The target is the invasion associated locus B family protein from an Alphaproteobacteria bacterium.

Target sequence: MIKPLIPIAFLLSLTPMAVAQEAPRLIGTFERWTAYSYAEKGVPACYAAAKPATSRGAPDKRGEIFLLVTHRPNQKTFDVVSFVAGYAFKKGEAAELTIGKDKFKLFTEAERAWAPDDKTDRAIAQAMVKAGEMVLRGTPAKGQAVIDTFSLKGFTRAYDAISKACKVKRS

Starting minibinder: MKSILQQIAELIKAAQGNLDDEPFREEFRELLKQARDSGTLSDEEKELYFAGVYFLGLNEFKSIKEARKKYRERKQ

Modelled complex:
Amino acid sequence: MIKPLIPIAFLLSLTPMAVAQEAPRLIGTFERWTAYSYAEKGVPACYAAAKPATSRGAPDKRGEIFLLVTHRPNQKTFDVVSFVAGYAFKKGEAAELTIGKDKFKLFTEAERAWAPDDKTDRAIAQAMVKAGEMVLRGTPAKGQAVIDTFSLKGFTRAYDAISKACKVKRS
Amino acid sequence: MKSILQQIAELIKAAQGNLDDEPFREEFRELLKQARDSGTLSDEEKELYFAGVYFLGLNEFKSIKEARKKYRERKQ
Repeated sequence: MIKPLIPIAFLLSLTPMAVAQEAPRLIGTFERWTAYSYAEKGVPACYAAAKPATSRGAPDKRGEIFLLVTHRPNQKTFDVVSFVAGYAFKKGEAAELTIGKDKFKLFTEAERAWAPDDKTDRAIAQAMVKAGEMVLRGTPAKGQAVIDTFSLKGFTRAYDAISKACKVKRS
Repeated sequence: MKSILQQIAELIKAAQGNLDDEPFREEFRELLKQARDSGTLSDEEKELYFAGVYFLGLNEFKSIKEARKKYRERKQ
């Protein structure tokens, strides 16, 4: 007599309702960097994120702080570097990202900073792959400069993970 | 009764990138507060939601193209 087999399709029908379909899903944690994906109008979008390892000059009441590298194939944007500062930048002041010998200016708006073009985004990502840390200097609307130091341990693996998940050609 | 995770996911879906609208933004802020205060989310779930939600829901620009356009206009 054949043993009764539980249909695999019946067990799969108990998948939780799509609680995470619209919310970001963890791809992996790579030391100081984490990789996520989410659905953007039915197309995957992917990002790697980290918090600063150390900060100097930070205001007492600081909001959430992330540096992100994002692929959004639905928008045809890739390697987008963005910084969420947790403070409002002084209007007209660029932030400066230092990676090894390279310095990159980021334009600011409210509490966010970005590279001025996609060529700069790619150069930042390439520098991040080669370095162990990076330093971001920003000027708040009030107070002294804020220095955030990010570890790049795990960045390359997180970057490879988001590039694979979003099917981005790396070169 | 829906979990906090389900309520957050449904709000993000309903807002479709319009979490800056006051009804959505206030409801979202309240759900994040409940998630933080209750301890019902695992550490991994908290990292997933807060990192993604800061990117998706608190972005002052809908796209980098819009942010760069505004920057270029300001430089002129």

All structures and binding outcomes here are computed predictions, not measurements.

## Candidate 1

L48M+I64Q+R68F is a predicted setback. In the starting binder, L48 rests on target Y36, and I64 on target T77, V80 and W114. Binder R68, in helix 4, hydrogen-bonds to the target backbone and forms a salt bridge with target D121. Phenylalanine can do neither, a plausible cost, but the variant cannot be placed reliably and no edit is isolated. The starting design remains the current lead.

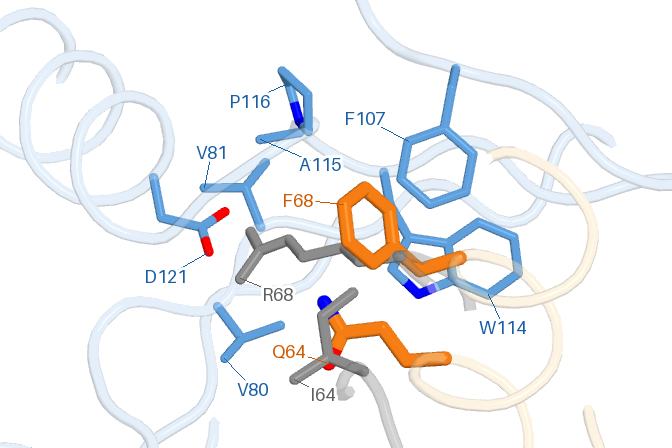
R68F and I64Q near target V80, F107, W114 and D121, with old side chains gray, new ones orange and target residues blue. In every panel, a dashed line is a polar contact in that particular model; the text counts only contacts that most of the models share.

## Candidate 2

Predicted binding strength for L58V is far higher than for the current lead. In helix 3, L58 offers only a backbone hydrogen bond to target R112. Valine nestles against target Y38, Y47 and L68 and bonds through its backbone to target R72, while binder G57 takes over the bond to R112. The shorter, branched side chain probably lets the helix seat better. L58V is carried forward.

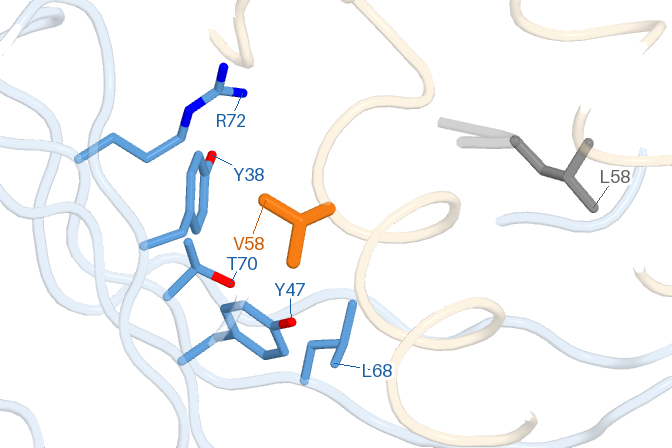
L58V among target Y38, Y47, L68 and R72, with the old binder overlaid on the new pose.

## Candidate 3

N59Q+R68Y greatly weakens predicted affinity. In the current lead, N59 hydrogen-bonds to target R72, and R68 pairs with target D118 and D121. The variant has no dependable pose. Another loss with an aromatic residue at 68 suggests that this acidic patch prefers arginine, although the longer amide at 59 may contribute.

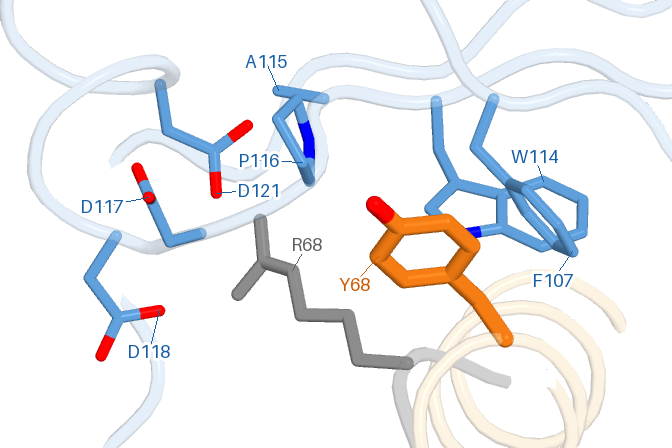
R68Y beside target F107, P116, D118 and D121.

## Candidate 4

With Y54F+A67I, the binder is expected to bind more tightly. Without its hydroxyl, the ring at 54 still lies against target Y36, A49 and F66, though it leaves Y47. In helix 4, A67 only grazes target F107, whereas isoleucine engages both F107 and W114. Better coverage of this aromatic patch may explain the gain, but the edits are not tested apart. Both are kept.

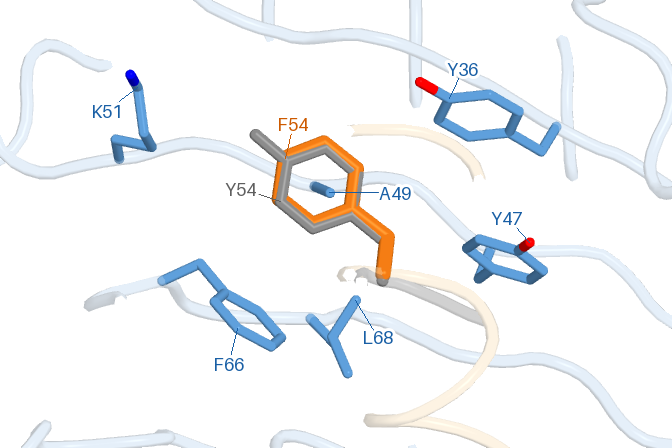
Y54F among target Y36, Y47, A49 and F66.

## Candidate 5

Against the target, K13E is predicted to perform on par with the current lead. K13, in helix 1, has no lasting contact, and glutamate merely brushes target Q21. The position seems too peripheral here for charge reversal to matter, and the edit is not kept.

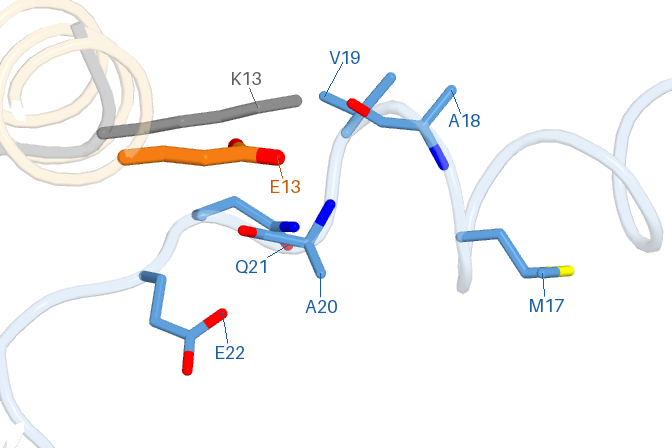
K13E near target A20, Q21 and E22.

## Candidate 6

I12Q+F55M+V58P amounts to a large predicted setback. I12 loses its hold on target A23 and P24, and F55 its hold on target P24 and Y38. Proline at 58 keeps only a glancing contact with target R72. The binder shifts, and its G57 bond to target R112 disappears. Proline may distort helix 3, but any of these losses of nonpolar contact could matter.

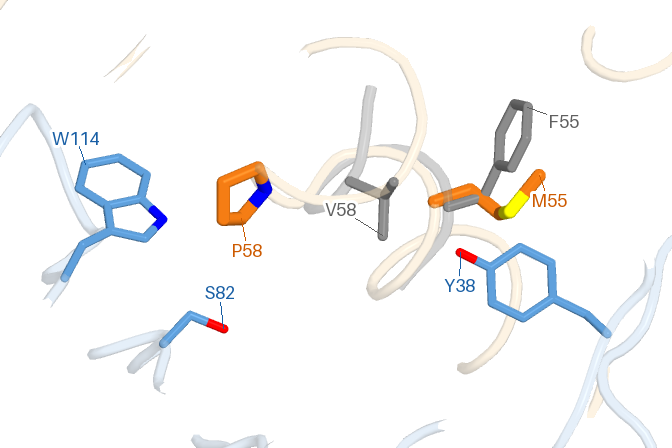
V58P and F55M with target Y38, S82 and W114, the old binder overlaid on the new pose.

## Candidate 7

Q16P+F61S+K62A leaves predicted affinity about as it is. Proline trades a hydrogen bond to the backbone of target Q21 for packing along target A20 to E22. In the binder's loop, serine gives up the contact of F61 with target W114, and alanine loses the backbone bond from K62 to target Q75. These contacts appear dispensable, unless proline offsets their loss. The current lead stands.

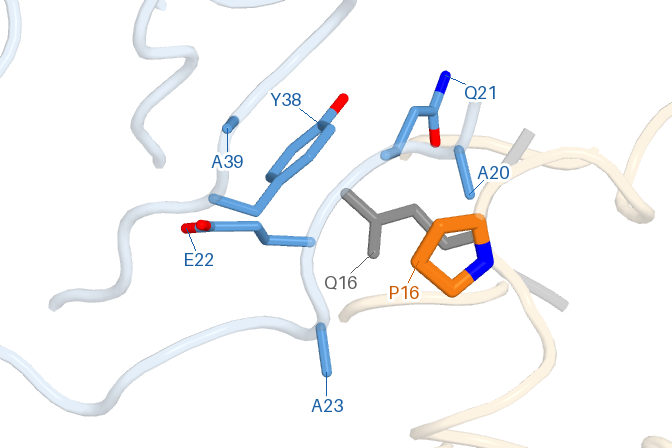
Q16P alongside target A20, Q21 and E22.

## Candidate 8

With I12M+F50Y+A51I, tighter binding is expected. In helix 3, isoleucine retains alanine's contact with target Y36 and also reaches target P24. Y50 lies against target K51 as phenylalanine does, while M12 keeps target P24 but leaves A23. Binder F54 and V58 gain contacts with target Y47 and T70, respectively. Snugger seating of helix 3 is a likely reason, though no single edit can be credited. All three enter the current lead.

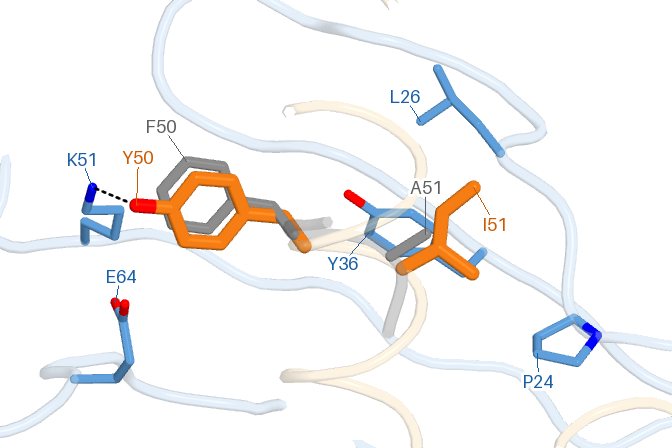
A51I and F50Y near target P24, Y36 and K51.

## Candidate 9

The Q16P+K62A variant is modelled as performing level with the current lead. Proline cannot form glutamine's hydrogen bond to target Q21, but it meets target Q21, A23, Y38 and E40. At 62, the backbone bond to target Q75 fades to a faint touch. New packing may balance the lost bonds, and neither edit is adopted.

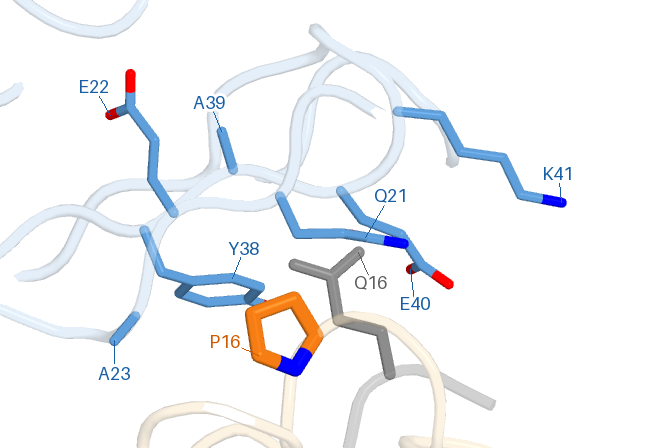
Q16P beside target Q21, A23, Y38 and E40.

## Candidate 10

The prediction for K13E+Q16P+K75F is a large setback. Locally, little changes: position 13 stays marginal, P16 rests on target Q21 without the hydrogen bond, and position 75 stays off the target. Elsewhere, binder K65 loses target Q75 and T77, and V58 loses target T70, although F61 gains a backbone bond to target R72. Each edit also occurs in a neutral candidate, and the contacts at the edited sites do not explain so large a drop.

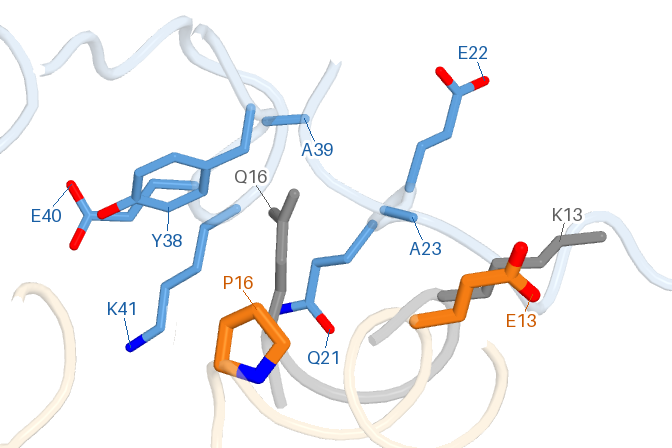
Q16P and K13E near target Q21, E22 and A23.

## Candidate 11

Computed binding strength for F55M+K62R+I67L is far below that of the current lead. Methionine keeps target Y38 but loses P24, arginine loses the backbone bond to target Q75, and leucine still meets target F107 and W114. Binder V58 also parts from target L68, and K65 from target Q75 and T77. F55M features in a second steep decline, hinting that the flat ring matters, though the edit is never made alone.

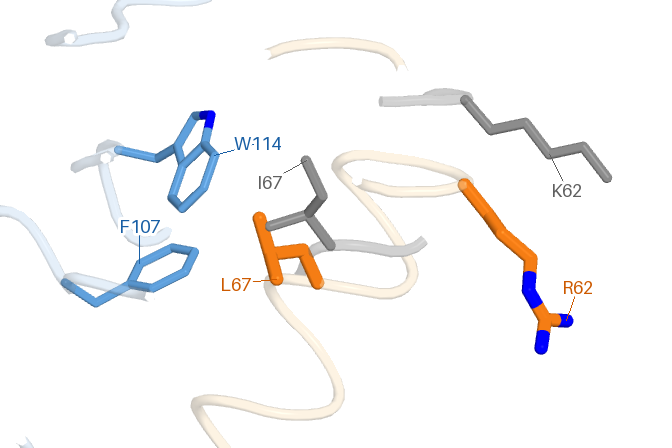
I67L and K62R with target F107 and W114.

## Candidate 12

A14G+N59D sharply weakens modelled affinity. N59 hydrogen-bonds to target Y38 and R72, whereas aspartate forms a salt bridge with target R112. The binder moves, and its F54 leaves target Y36, A49 and F66 for L68. The new charge may pull helix 3 out of position. Position 14 makes no stable contact either way, but glycine could loosen helix 1.

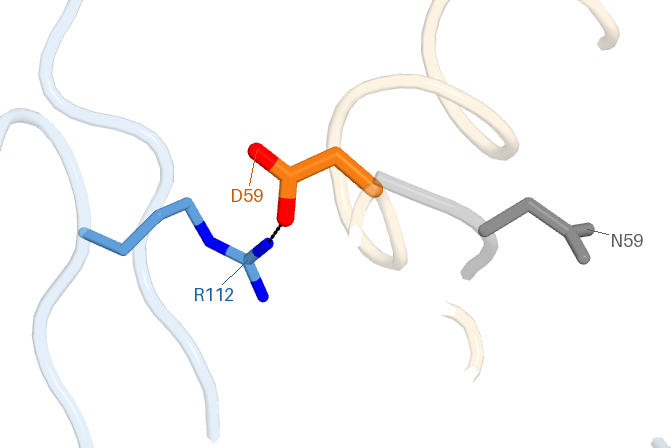
N59D and target R112, with the old binder overlaid on the new pose.

## Candidate 13

With I51E+F61S+K75F, the binder is expected to bind about as tightly. Glutamate keeps target Y36 but loses P24. Serine gives up target R112, stays against W114 and hydrogen-bonds to R72, while binder position 75 remains unengaged. Binder N59 loses its hydrogen bonds, and D20 gains a salt bridge with target K41. Gains and losses may cancel, and the current lead is retained.

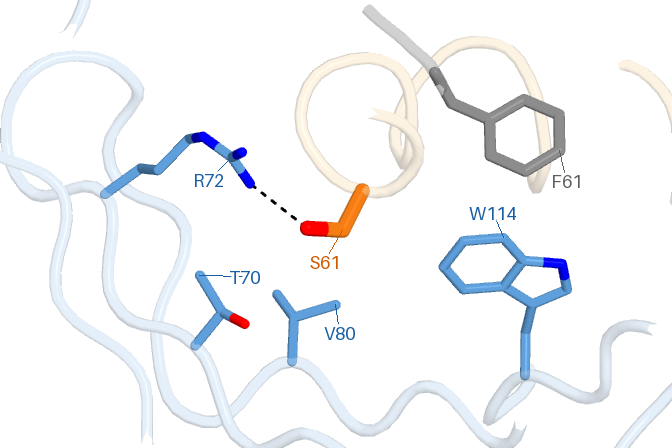
F61S near target R72, V80 and W114, with the old binder overlaid on the new pose.

## Candidate 14

Q16P alone is predicted to match the current lead. The hydrogen bond to target Q21 goes, and proline sits against target Q21 and E40. That bond therefore seems replaceable, but the exchange brings no advantage and is not kept.

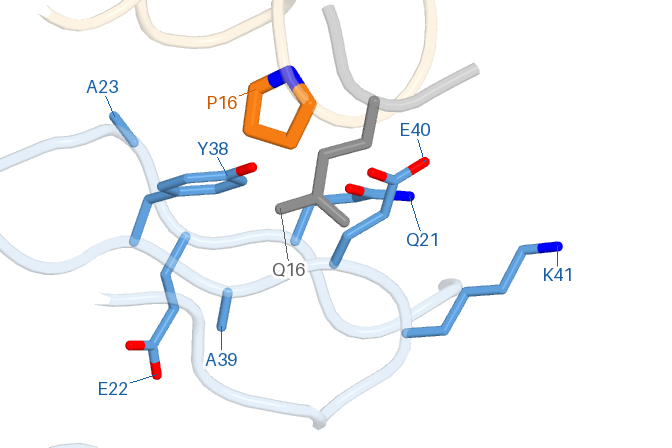
Q16P next to target Q21 and E40.

## Candidate 15

Q16P+Y50M+K62A is predicted to perform worse than the current lead. Y50 lies against target K51, but methionine only skims K51 and E64. P16 makes faint contacts, and A62 preserves the backbone bond to target Q75. Binder F54 and V58 lose target Y47 and T70, respectively. Since Q16P+K62A is neutral in candidate 9, the loss points to Y50M, perhaps because a ring better supports the lysine's aliphatic stem.

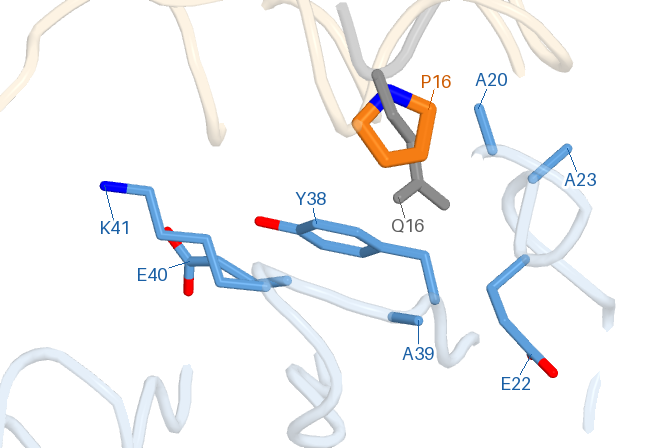
Q16P near target E22, A23 and A39.

## What the predictions favor

The best design is candidate 8, which carries I12M+F50Y+A51I+Y54F+L58V+A67I. It is predicted to bind far better than the starting design, with a confidently modelled interface.

Final sequence: MKSILQQIAELMKAAQGNLDDEPFREEFRELLKQARDSGTLSDEEKELYYIGVFFLGVNEFKSIKEIRKKYRERKQ

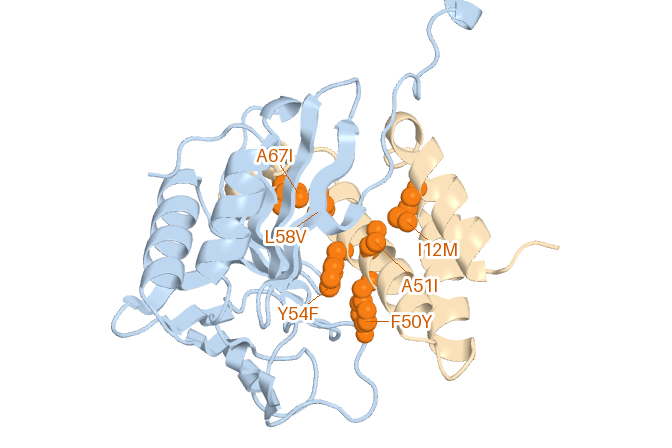
The final complex, with the target pale blue, the binder pale orange and side chains that differ from the start as orange spheres.

The predictions favor a largely nonpolar helix 3 laid across target strand residues Y36, Y38, Y47, F66 and L68. Compact valine at binder position 58 has the clearest support, followed by an aromatic ring at 50. Phenylalanines at 54 and 55 and neutral asparagine at 59 are favored on the evidence of combined edits, as is isoleucine at 51, which appears more replaceable. On helix 4, the preferred pattern is isoleucine at 64 and 67 against target W114, with arginine at 68 reaching target D121 and the nearby backbone.

Binder positions 13, 16, 61 and 62 tolerate some change, although edits tolerated separately can be costly together. The predictions disfavor designs with aromatics at 68, methionine at 50 or 55, proline at 58 or aspartate at 59, especially where helix 3 loses its seat on the target's aromatic surface.